# Mutating a nanobody against a mycobacterial carboxymuconolactone decarboxylase family protein

The target was a carboxymuconolactone decarboxylase family protein from Mycobacterium sp., possibly a single domain of it.

Target sequence: MARTPLGTISEYTRHGDNPTPPNLALSIGHPTALADANLALFGCLARGDVSARFRKLATLSVAAVLRNGYEWGHHAPTAAGVGISKKCVDAIRNGERGVLDDSDQLIVDYAAAVERQDVSDDLWRRISAELTVPQQVQLTTLSALYGFYSRIQVALQVDQDLGYDSEF

The site was largely helical, mixing hydrophobic patches with the basic residues R47, R55 and K56, and included a proline-rich loop around P19. All structures and binding outcomes here were predicted, with no affinity measurements behind them.

Starting nanobody: EVQLVESGGGLVQPGGSLRLSCAASGFTVGDAEMSWVRQAPGKGLEWVSYIEPNDDTTNYADSVKGRFTISRDNSKNTLYLQMNSLRAEDTASYYCARGFDIPLGFGVWGQGTLVTVSS

In silico complex, binder last:
């Protein structure tokens, strides 16, 4: 049961009978400006230099580390949209190695290490060989941001959205 | 101002076809991640299709793969969804959206266009 009532978000474009914004977005809408600022931050990363595929891998990785059912329910079903197979999604969920290709596994490992605050020099060397400086900063920020949202979701007991699975 | 406007919905018989259009303004559709999503009555949002910026790489939900085709025409700044072999379970409001997944939901999407598949 959510600890706080749903608030508002103004930058989320709505016309007619468009779907309701996600509960996470509404939960941080006390005040509206707080939700708007968070959407703007995420939007900057979404339009940045890190591919949708790498962003999804990082999102799933952090959600798996935290065993976060809210984020998993939103993000796992859409992995196919960036070519991540069910088999690969399951491997990320279960921490199974040897399923993802080397490039994808590197992103998953890096995002998990960011969440655990345990990025080794070797892992950094591998990431910095693959990504430009803007991509390095953006991927790191995105990985940390999912940890940030997870802590809010847990503390406020944000309810899962209608039609989404709540189980990790 | 960034704006998306969907059109092309309507009533169609099972097995029929429709083409949905999504006219974009305020940004270049070819430079953006673009998605189609749908919401059936009383259900949550279901992602349908995605097209990558700057090339023709596309992906589809298993439920529509082989029947639906996402495309874009950059000269008209318009995204399309060609829907063939329609089934009753395809009945939904269809939305185009800029982006692919965000923790706060889609930041930009249109008002939707209703597709009803019924005899």
């Amino acid at each position: 049961m959510a600890r706080t009532p749903l608030g508002t978000i103004s930058e989320y474009t709505r016309h007619g009978d468009n779907p309701t914004p996600p509960n996470l977005a509404l939960s941080i809408g006390h005040p509206t400006a707080l939700a708007d600022a968070n959407l703007a931050l995420f939007g900057c990363l979404a339009r940045g230099d890190v591919s949708a595929r790498f962003r999804k891998l990082a999102t799933l990785s952090v959600a798996a580390v935290l065993r976060n059912g809210y984020e998993w329910g939103h993000h796992a079903p859409t992995a196919a949209g960036v070519g991540i197979s069910k088999k690969c999604v399951d491997a990320i969920r279960n921490g199974e190695r040897g399923v993802l290709d080397d490039s994808d596994q590197l992103i998953v490992d890096y995002a998990a290490a960011v969440e655990r605050q345990d990025v080794s020099d070797d892992l950094w060397r591998r990431i910095s060989a693959e990504l430009t400086v803007p991509q390095q900063v953006q991927l790191t920020t995105l990985s940390a941001l999912y940890g940030f949202y997870s802590r809010i979701q847990v503390a406020l007991q944000v309810d899962q959205d209608l039609g989404y699975d709540s189980e990790f | 101002e960034v704006q998306l406007v969907e059109s092309g919905g309507g009533l169609v018989q099972p097995g029929g076809s429709l083409r949905l259009s999504c006219a974009a303004s305020g940004f270049t559709v070819g430079d953006a991640e673009m998605s189609w999503v749908r919401q059936a009555p009383g259900k949550g949002l279901e992602w349908v299709s995605y097209i990558e910026p700057n090339d023709d790489t596309t992906n589809y939900a298993d439920s529509v793969k082989g029947r639906f085709t996402i495309s874009r025409d950059n000269s008209k700044n318009t995204l399309y969804l060609q829907m063939n072999s329609l089934r009753a379970e395809d009945t939904a409001s269809y939305y185009c959206a800029r982006g692919f997944d965000i923790p706060l939901g889609f930041g930009v999407w249109g008002q939707g266009t209703l597709v009803t598949v019924s005899s």

Numbering ran sequentially along each chain, without an antibody scheme. Initially, binder E33 and D101 formed salt bridges with target R55 and K56, respectively, while binder F100 lay against target A52, K56, T78, G81 and V82. Binder framework residues L45, Y95 and W109 gathered around target P19. Each mutant was made from, and compared with, the best design so far.

## E33V/L104Y

E33V/L104Y came out far behind in the prediction. Binder E33 in CDR1 had paired with target R55, and L104 in CDR3 had rested on target A25. Valine removed a complementary charge and tyrosine added bulk, either of which could have hurt. No reliable binding arrangement emerged, and the starting design was retained.

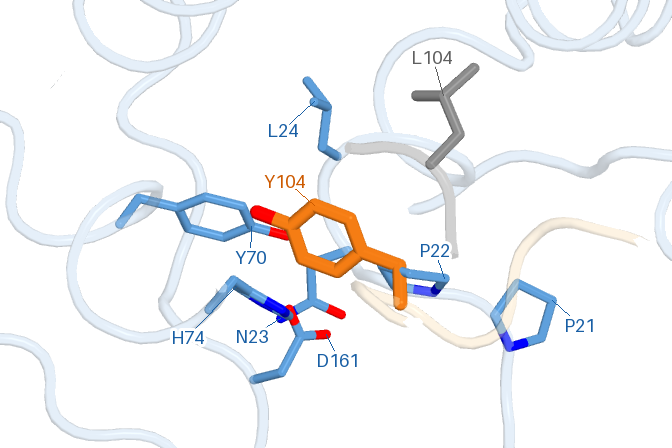
L104Y overlaid on the earlier pose near target P22, L24, Y70 and H74, with the old side chain gray, the new one orange and target residues blue. Dashes in these pictures mark polar contacts in a single prediction; only those that persist from model to model count as bonds in the text.

## N59G/G107D

Predicted binding was greatly improved by N59G/G107D. In CDR3, G107 had only grazed the target, whereas aspartate lay against target L39 and G43 and formed a salt bridge with R47, plausibly a good use of that positive charge. In CDR2, N59G gave up a hydrogen bond to the backbone of target G81.

The binder also shifted: its Q39 and G44 gained hydrogen bonds to target T20 and L162, respectively, while its F100 left target T78 and G81. Neither mutation could be credited alone, and both were carried forward.

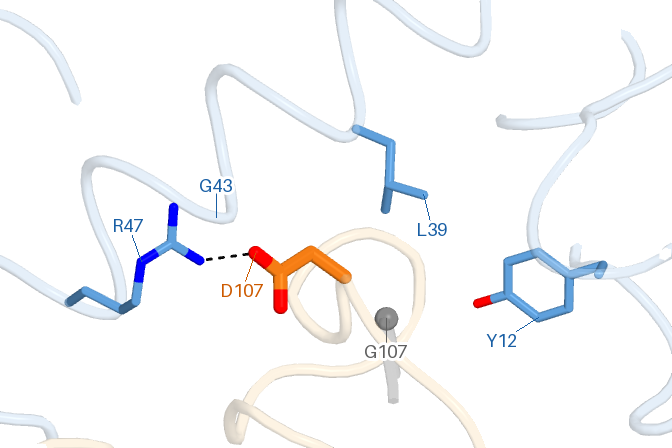
G107D with target Y12, L39, G43 and R47.

## I102V/L104G

I102V/L104G sharply reduced predicted binding. In CDR3, I102 had made a backbone hydrogen bond to target H75, and L104 now sat among target L24, A25, F42 and Y149. Glycine probably left that hydrophobic patch uncovered and loosened the loop, although the mutant could not be placed with confidence. It was dropped.

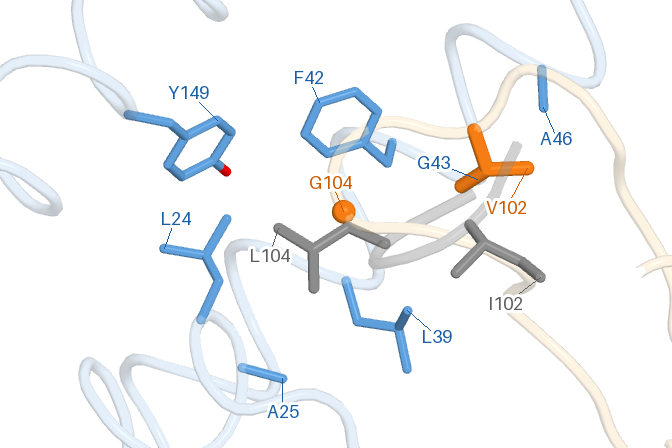
L104G/I102V overlaid on the earlier pose near target L24, A25, F42 and Y149.

## R98Q/F100W

The CDR3 mutant R98Q/F100W fell far behind in the prediction. R98 had lain against target R47 despite their shared charge, and F100 against target A52, K56 and V82. Glutamine should have eased the repulsion, while tryptophan demanded more room. With no dependable pose, the cause remained open, and neither mutation was kept.

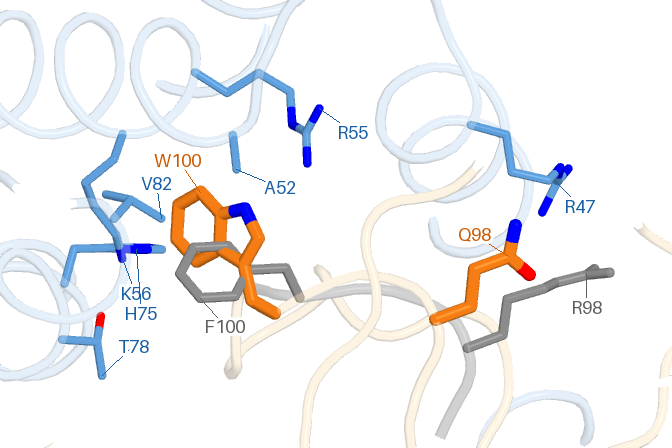
F100W/R98Q with target R47, A52, K56 and V82.

## I102Y/F106M

With I102Y/F106M, both in CDR3, predicted binding was improved. Position 102 exchanged its backbone hydrogen bond to target H75 for packing against target P22, H74 and Y164, ring-shaped side chains that plausibly suited a tyrosine. Position 106 remained marginal, skimming target Y12.

Binder D101 gained a salt bridge to target R55, F100 regained target T78, and Q111 bonded through its backbone to target N18, although the recently gained hydrogen bonds of binder Q39 and G44 were lost. This mutant became the best design so far.

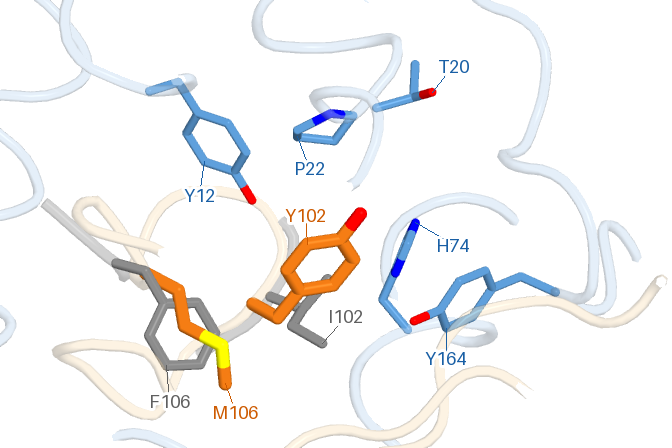
I102Y/F106M with target Y12, P22, H74 and Y164.

## P53R/D55S

P53R/D55S came out ahead in the prediction. Neither CDR2 position had touched the target consistently. The new arginine lay along target R47, hydrogen-bonded to the backbone of R47 and G48, and formed a salt bridge with D49. Its length and positive tip seemed well matched to that acidic loop. Binder S55 still made no lasting contact, though removing its charge may have mattered. Both mutations were carried forward.

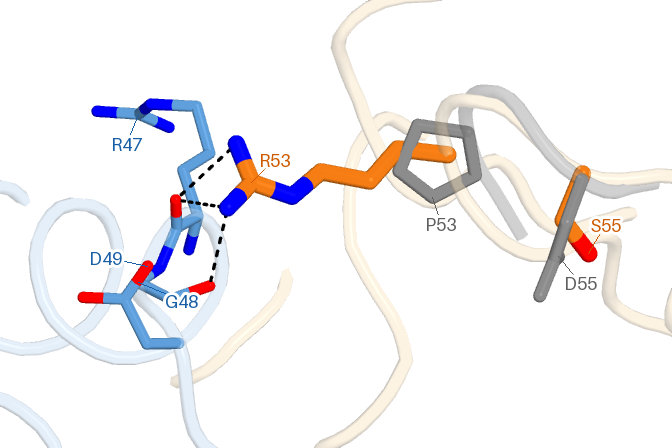
P53R/D55S with target R47, G48 and D49.

## R98W/D101M

Predicted binding was heavily reduced for R98W/D101M. These CDR3 mutations removed the like charge beside target R47, but also the aspartate paired with target R55. Two large, uncharged side chains may have suited this basic surface poorly. No trustworthy pose was obtained, and the mutant was set aside.

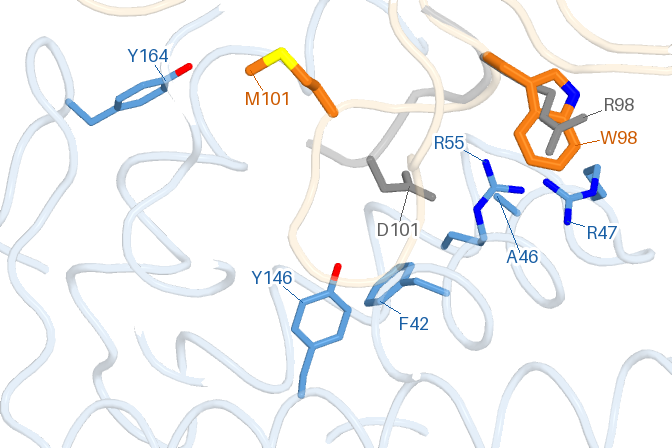
D101M/R98W overlaid on the earlier pose near target F42, R47 and R55.

## R98M/L104I

R98M/L104I came out far behind in the prediction and was not kept. In CDR3, methionine lay against target R47 without the charge conflict, while isoleucine retained target L24, F42 and Y149 but lost A25. The binder shifted, breaking the salt bridges from its R53 to target D49 and its D101 to target R55. Even these modest changes in shape may have altered how the loop was seated.

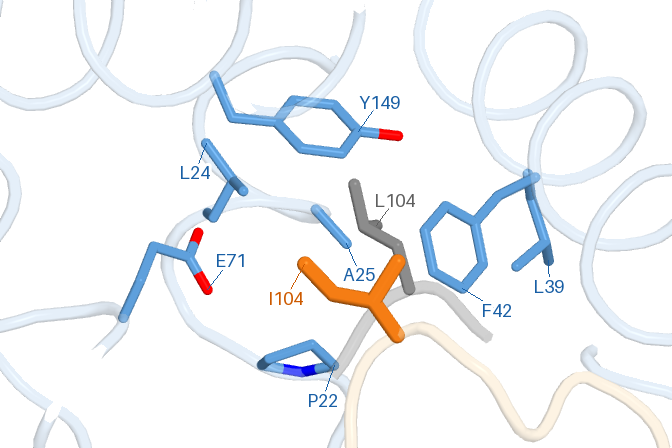
L104I with target L24, A25, F42 and Y149.

## Y50D/D101N

Y50D/D101N brought a large reduction in predicted binding. Y50 in CDR2 had covered target A52 and V82, a nonpolar surface unlikely to welcome aspartate. In CDR3, asparagine kept the size of D101 but lacked the charge to pair with target R55. The prediction gave no credible placement, and both mutations were discarded.

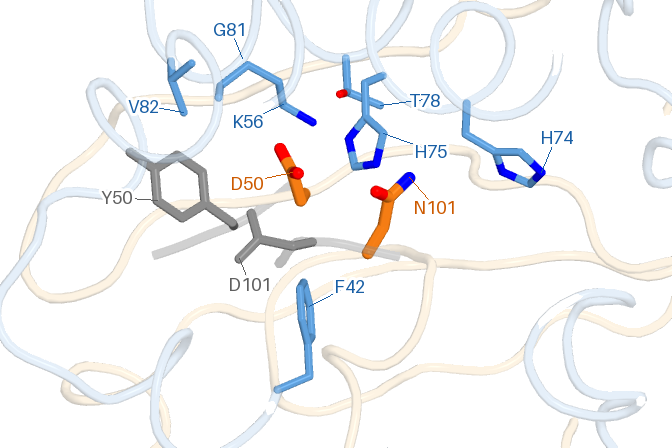
D101N/Y50D with target K56, H75, T78 and V82.

## E33D/G105K

For E33D/G105K, predicted binding was much reduced. The shorter CDR1 acid still reached target R55. In CDR3, G105 had only brushed target F42 and A46; lysine lay against F42 and Y146 and hydrogen-bonded to the latter, but brought positive charge close to target R55. That repulsion, and the loss of binder R53's salt bridge, may have outweighed the added contacts. The mutant was dropped.

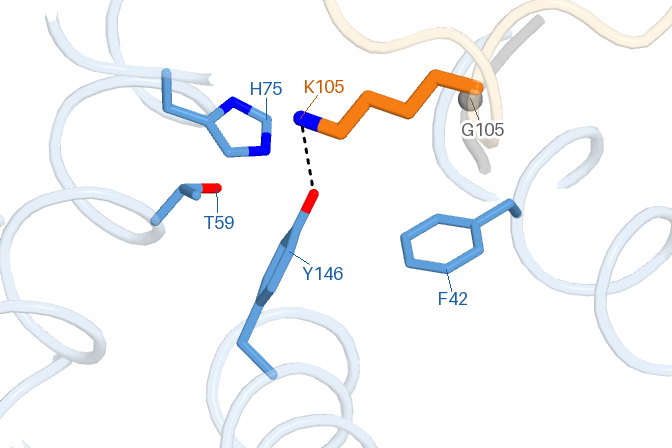
G105K with target F42, T59, H75 and Y146.

## F100W/Y102H

The prediction put the CDR3 mutant F100W/Y102H far behind. Tryptophan kept the same target neighbors as phenylalanine. Histidine left target P22, H74 and Y164 for F42, E71, H75 and Y146, hydrogen-bonding to E71, while binder D101 switched from target R55 to K56. The new contacts apparently did not make up for the old, and neither mutation was retained.

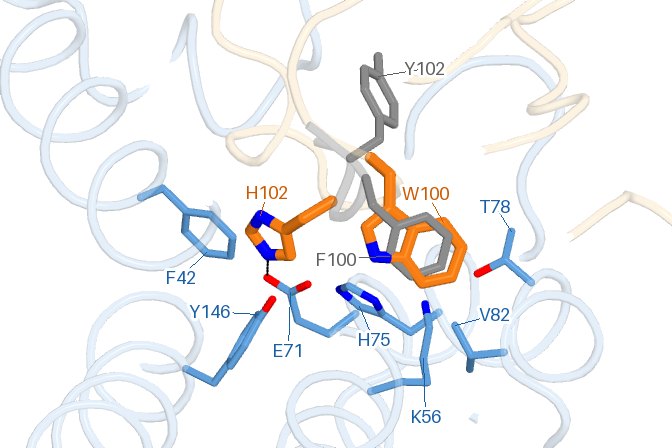
Y102H/F100W with target F42, K56, E71, H75 and Y146.

## R53P/F100L

R53P/F100L greatly reduced predicted binding. Restoring proline in CDR2 erased the arginine's contacts with target R47, G48 and D49. In CDR3, leucine only grazed the target where phenylalanine had covered A52, K56, T78 and V82, suggesting it was too small. With both sets of contacts diminished, neither loss could be singled out. The best design so far stood.

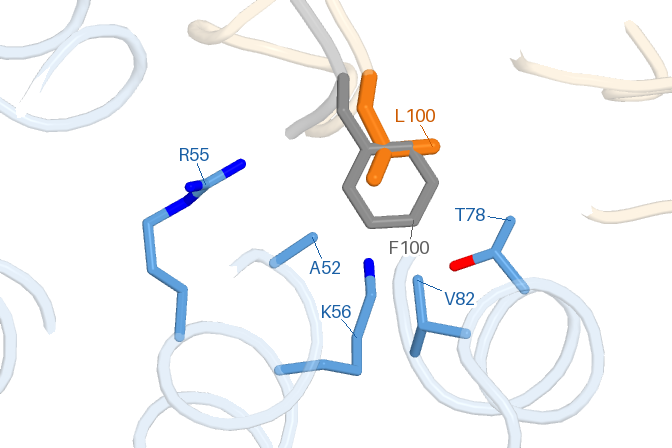
F100L with target A52, R55, K56, T78 and V82.

## E33H/G59S

E33H/G59S trailed by a wide margin in the prediction and was discarded. In CDR1, histidine replaced the salt bridge to target R55 with only a glancing contact. In CDR2, serine restored a hydrogen bond to the backbone of target G81, but binder Y50 lost target V82 and L45 lost its backbone bond to target Y164. The recovered bond seemed poor compensation for these losses.

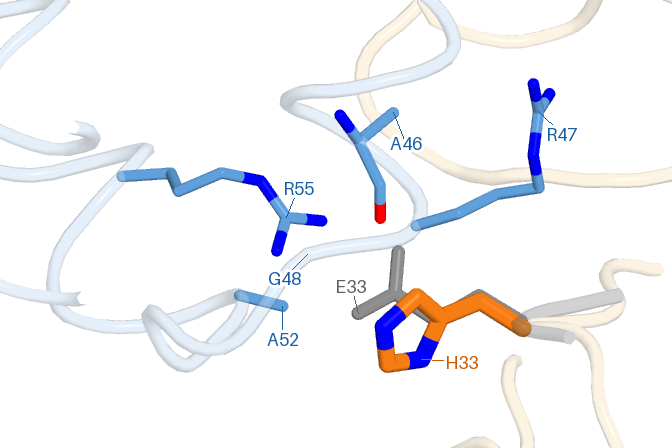
E33H with target A46, R47, A52 and R55.

## Y102F/L104S

Predicted binding was steeply reduced with Y102F/L104S, both in CDR3. Phenylalanine kept target Y164 but lost P22 and H74. Serine, small and polar, hardly reached the hydrophobic patch around target F42 that leucine had filled. Poorer packing was a likely explanation, though the role of the tyrosine hydroxyl was not isolated. The mutant was not pursued.

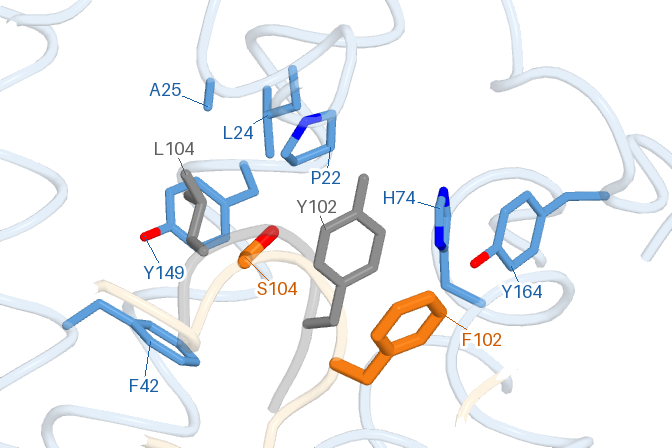
Y102F/L104S with target P22, L24, F42, H74, Y149 and Y164.

## R98K/F100L

R98K/F100L came out far behind in the prediction. Within CDR3, lysine preserved the like charge beside target R47, and leucine again made only faint contact around target A52 and V82. Binder Y50 also lost target V82, and R53 its salt bridge. The repeated pattern suggested that position 100 needed a larger side chain. Neither mutation was kept.

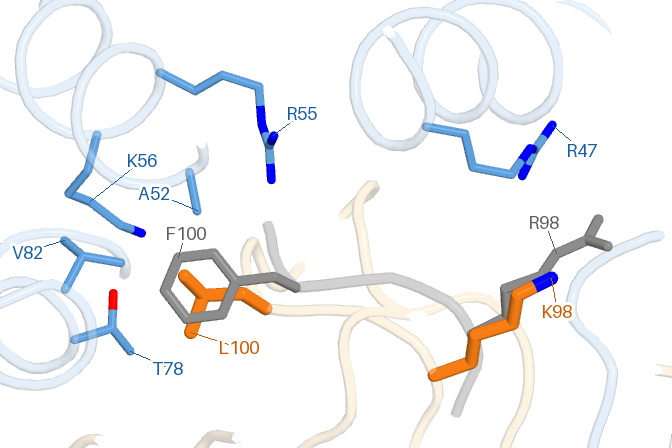
F100L/R98K with target R47, A52, K56 and V82.

## Y50E/P103R

With Y50E/P103R, predicted binding was severely reduced. Glutamate replaced the CDR2 ring that had covered target A52 and V82, and arginine replaced the CDR3 proline nestled against target P22 and H74. Both put charge where uncharged rings had fitted, and losing proline may have relaxed the loop. No convincing pose was available to test these ideas, and the mutant was dropped.

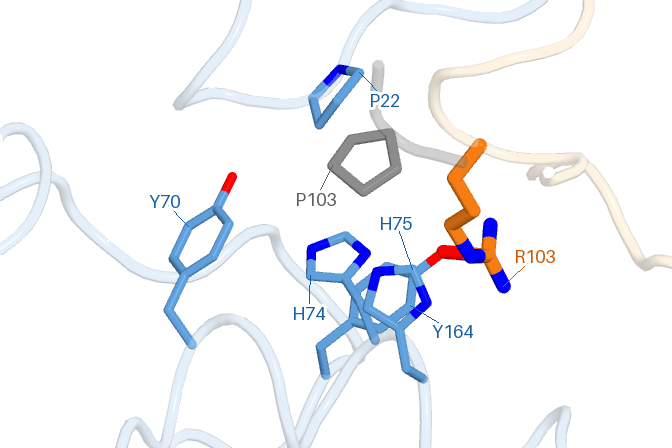
P103R with target P22, Y70, H74, H75 and Y164.

## E33I/D107T

E33I/D107T landed far behind in the prediction. Isoleucine in CDR1 could not pair with target R55, nor threonine in CDR3 with target R47. Position 107 instead lay against target Y12 and L39 and made a backbone hydrogen bond with T13. These contacts apparently could not replace the salt bridges, and the mutant was set aside.

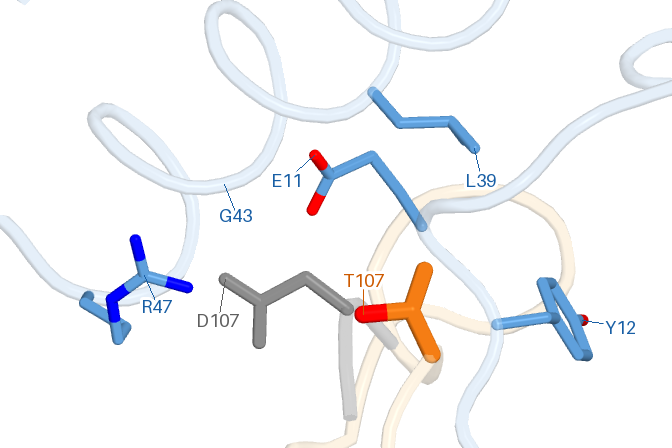
D107T with target E11, Y12, L39, G43 and R47.

## Y102G/D107N

Predicted binding was much reduced by the CDR3 pair Y102G/D107N. Glycine gave up the packing against target P22, H74 and Y164. Asparagine hydrogen-bonded to the backbone of target E11 and, through its own backbone, to T13, but lost the salt bridge to target R47. The missing ring and charge probably outweighed the new bonds, and neither mutation was kept.

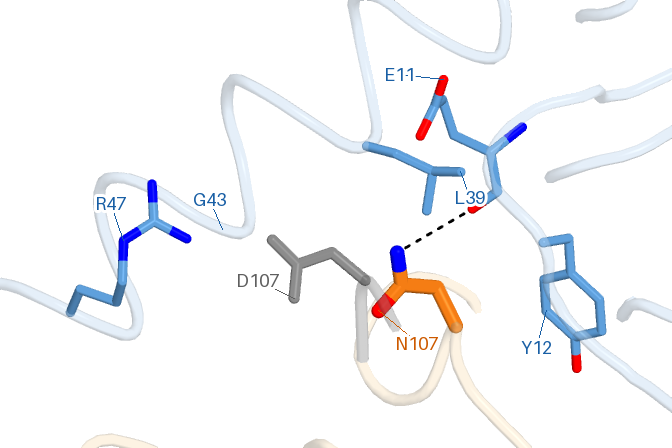
D107N with target E11, Y12, L39, G43 and R47.

## What this target wanted from a binder

The best design overall carried P53R/D55S/N59G/I102Y/F106M/G107D. It came out far ahead of the start in the prediction, with a confidently modelled interface.

Final nanobody: EVQLVESGGGLVQPGGSLRLSCAASGFTVGDAEMSWVRQAPGKGLEWVSYIERNSDTTGYADSVKGRFTISRDNSKNTLYLQMNSLRAEDTASYYCARGFDYPLGMDVWGQGTLVTVSS

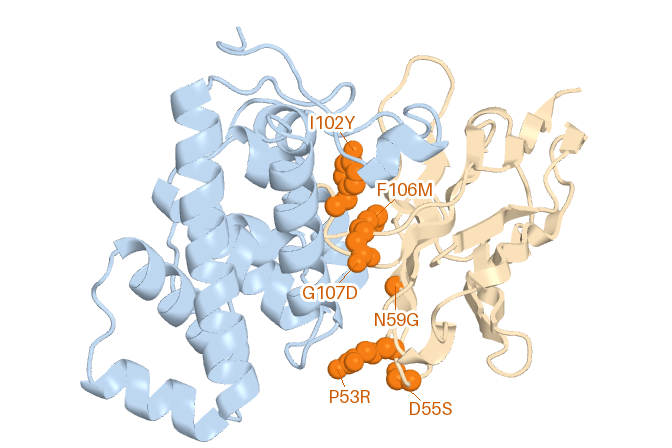
The final complex, with the target pale blue, the binder pale orange and side chains that differ from the start as orange spheres.

Because mutations came in pairs, preferences at single positions remained inferences. The predictions favored complementary charges: acids at binder 33 and 101 for target R55, aspartate at 107 for target R47, and arginine at 53 for target D49 and the neighboring backbone.

They also favored closely fitted nonpolar surfaces. Binder Y50 and F100 covered target A52 and V82, Y102 and P103 met target P22 and H74, and L104 filled the patch of target L24, A25, F42 and Y149. The framework contributed too, with binder W47 against target T78 and G81, and L45, Y95 and W109 around target P19.

The predictions argued against neutralizing the paired acids, shrinking binder 100, 102 or 104, placing acids at 50, or adding positive charge at 103 or 105. Extra bulk was no remedy either, as mutants with W100 or Y104 fell behind. Binder R98 looked unfavorable beside target R47, yet every mutant replacing it also fell behind, so the predictions favored leaving it in place.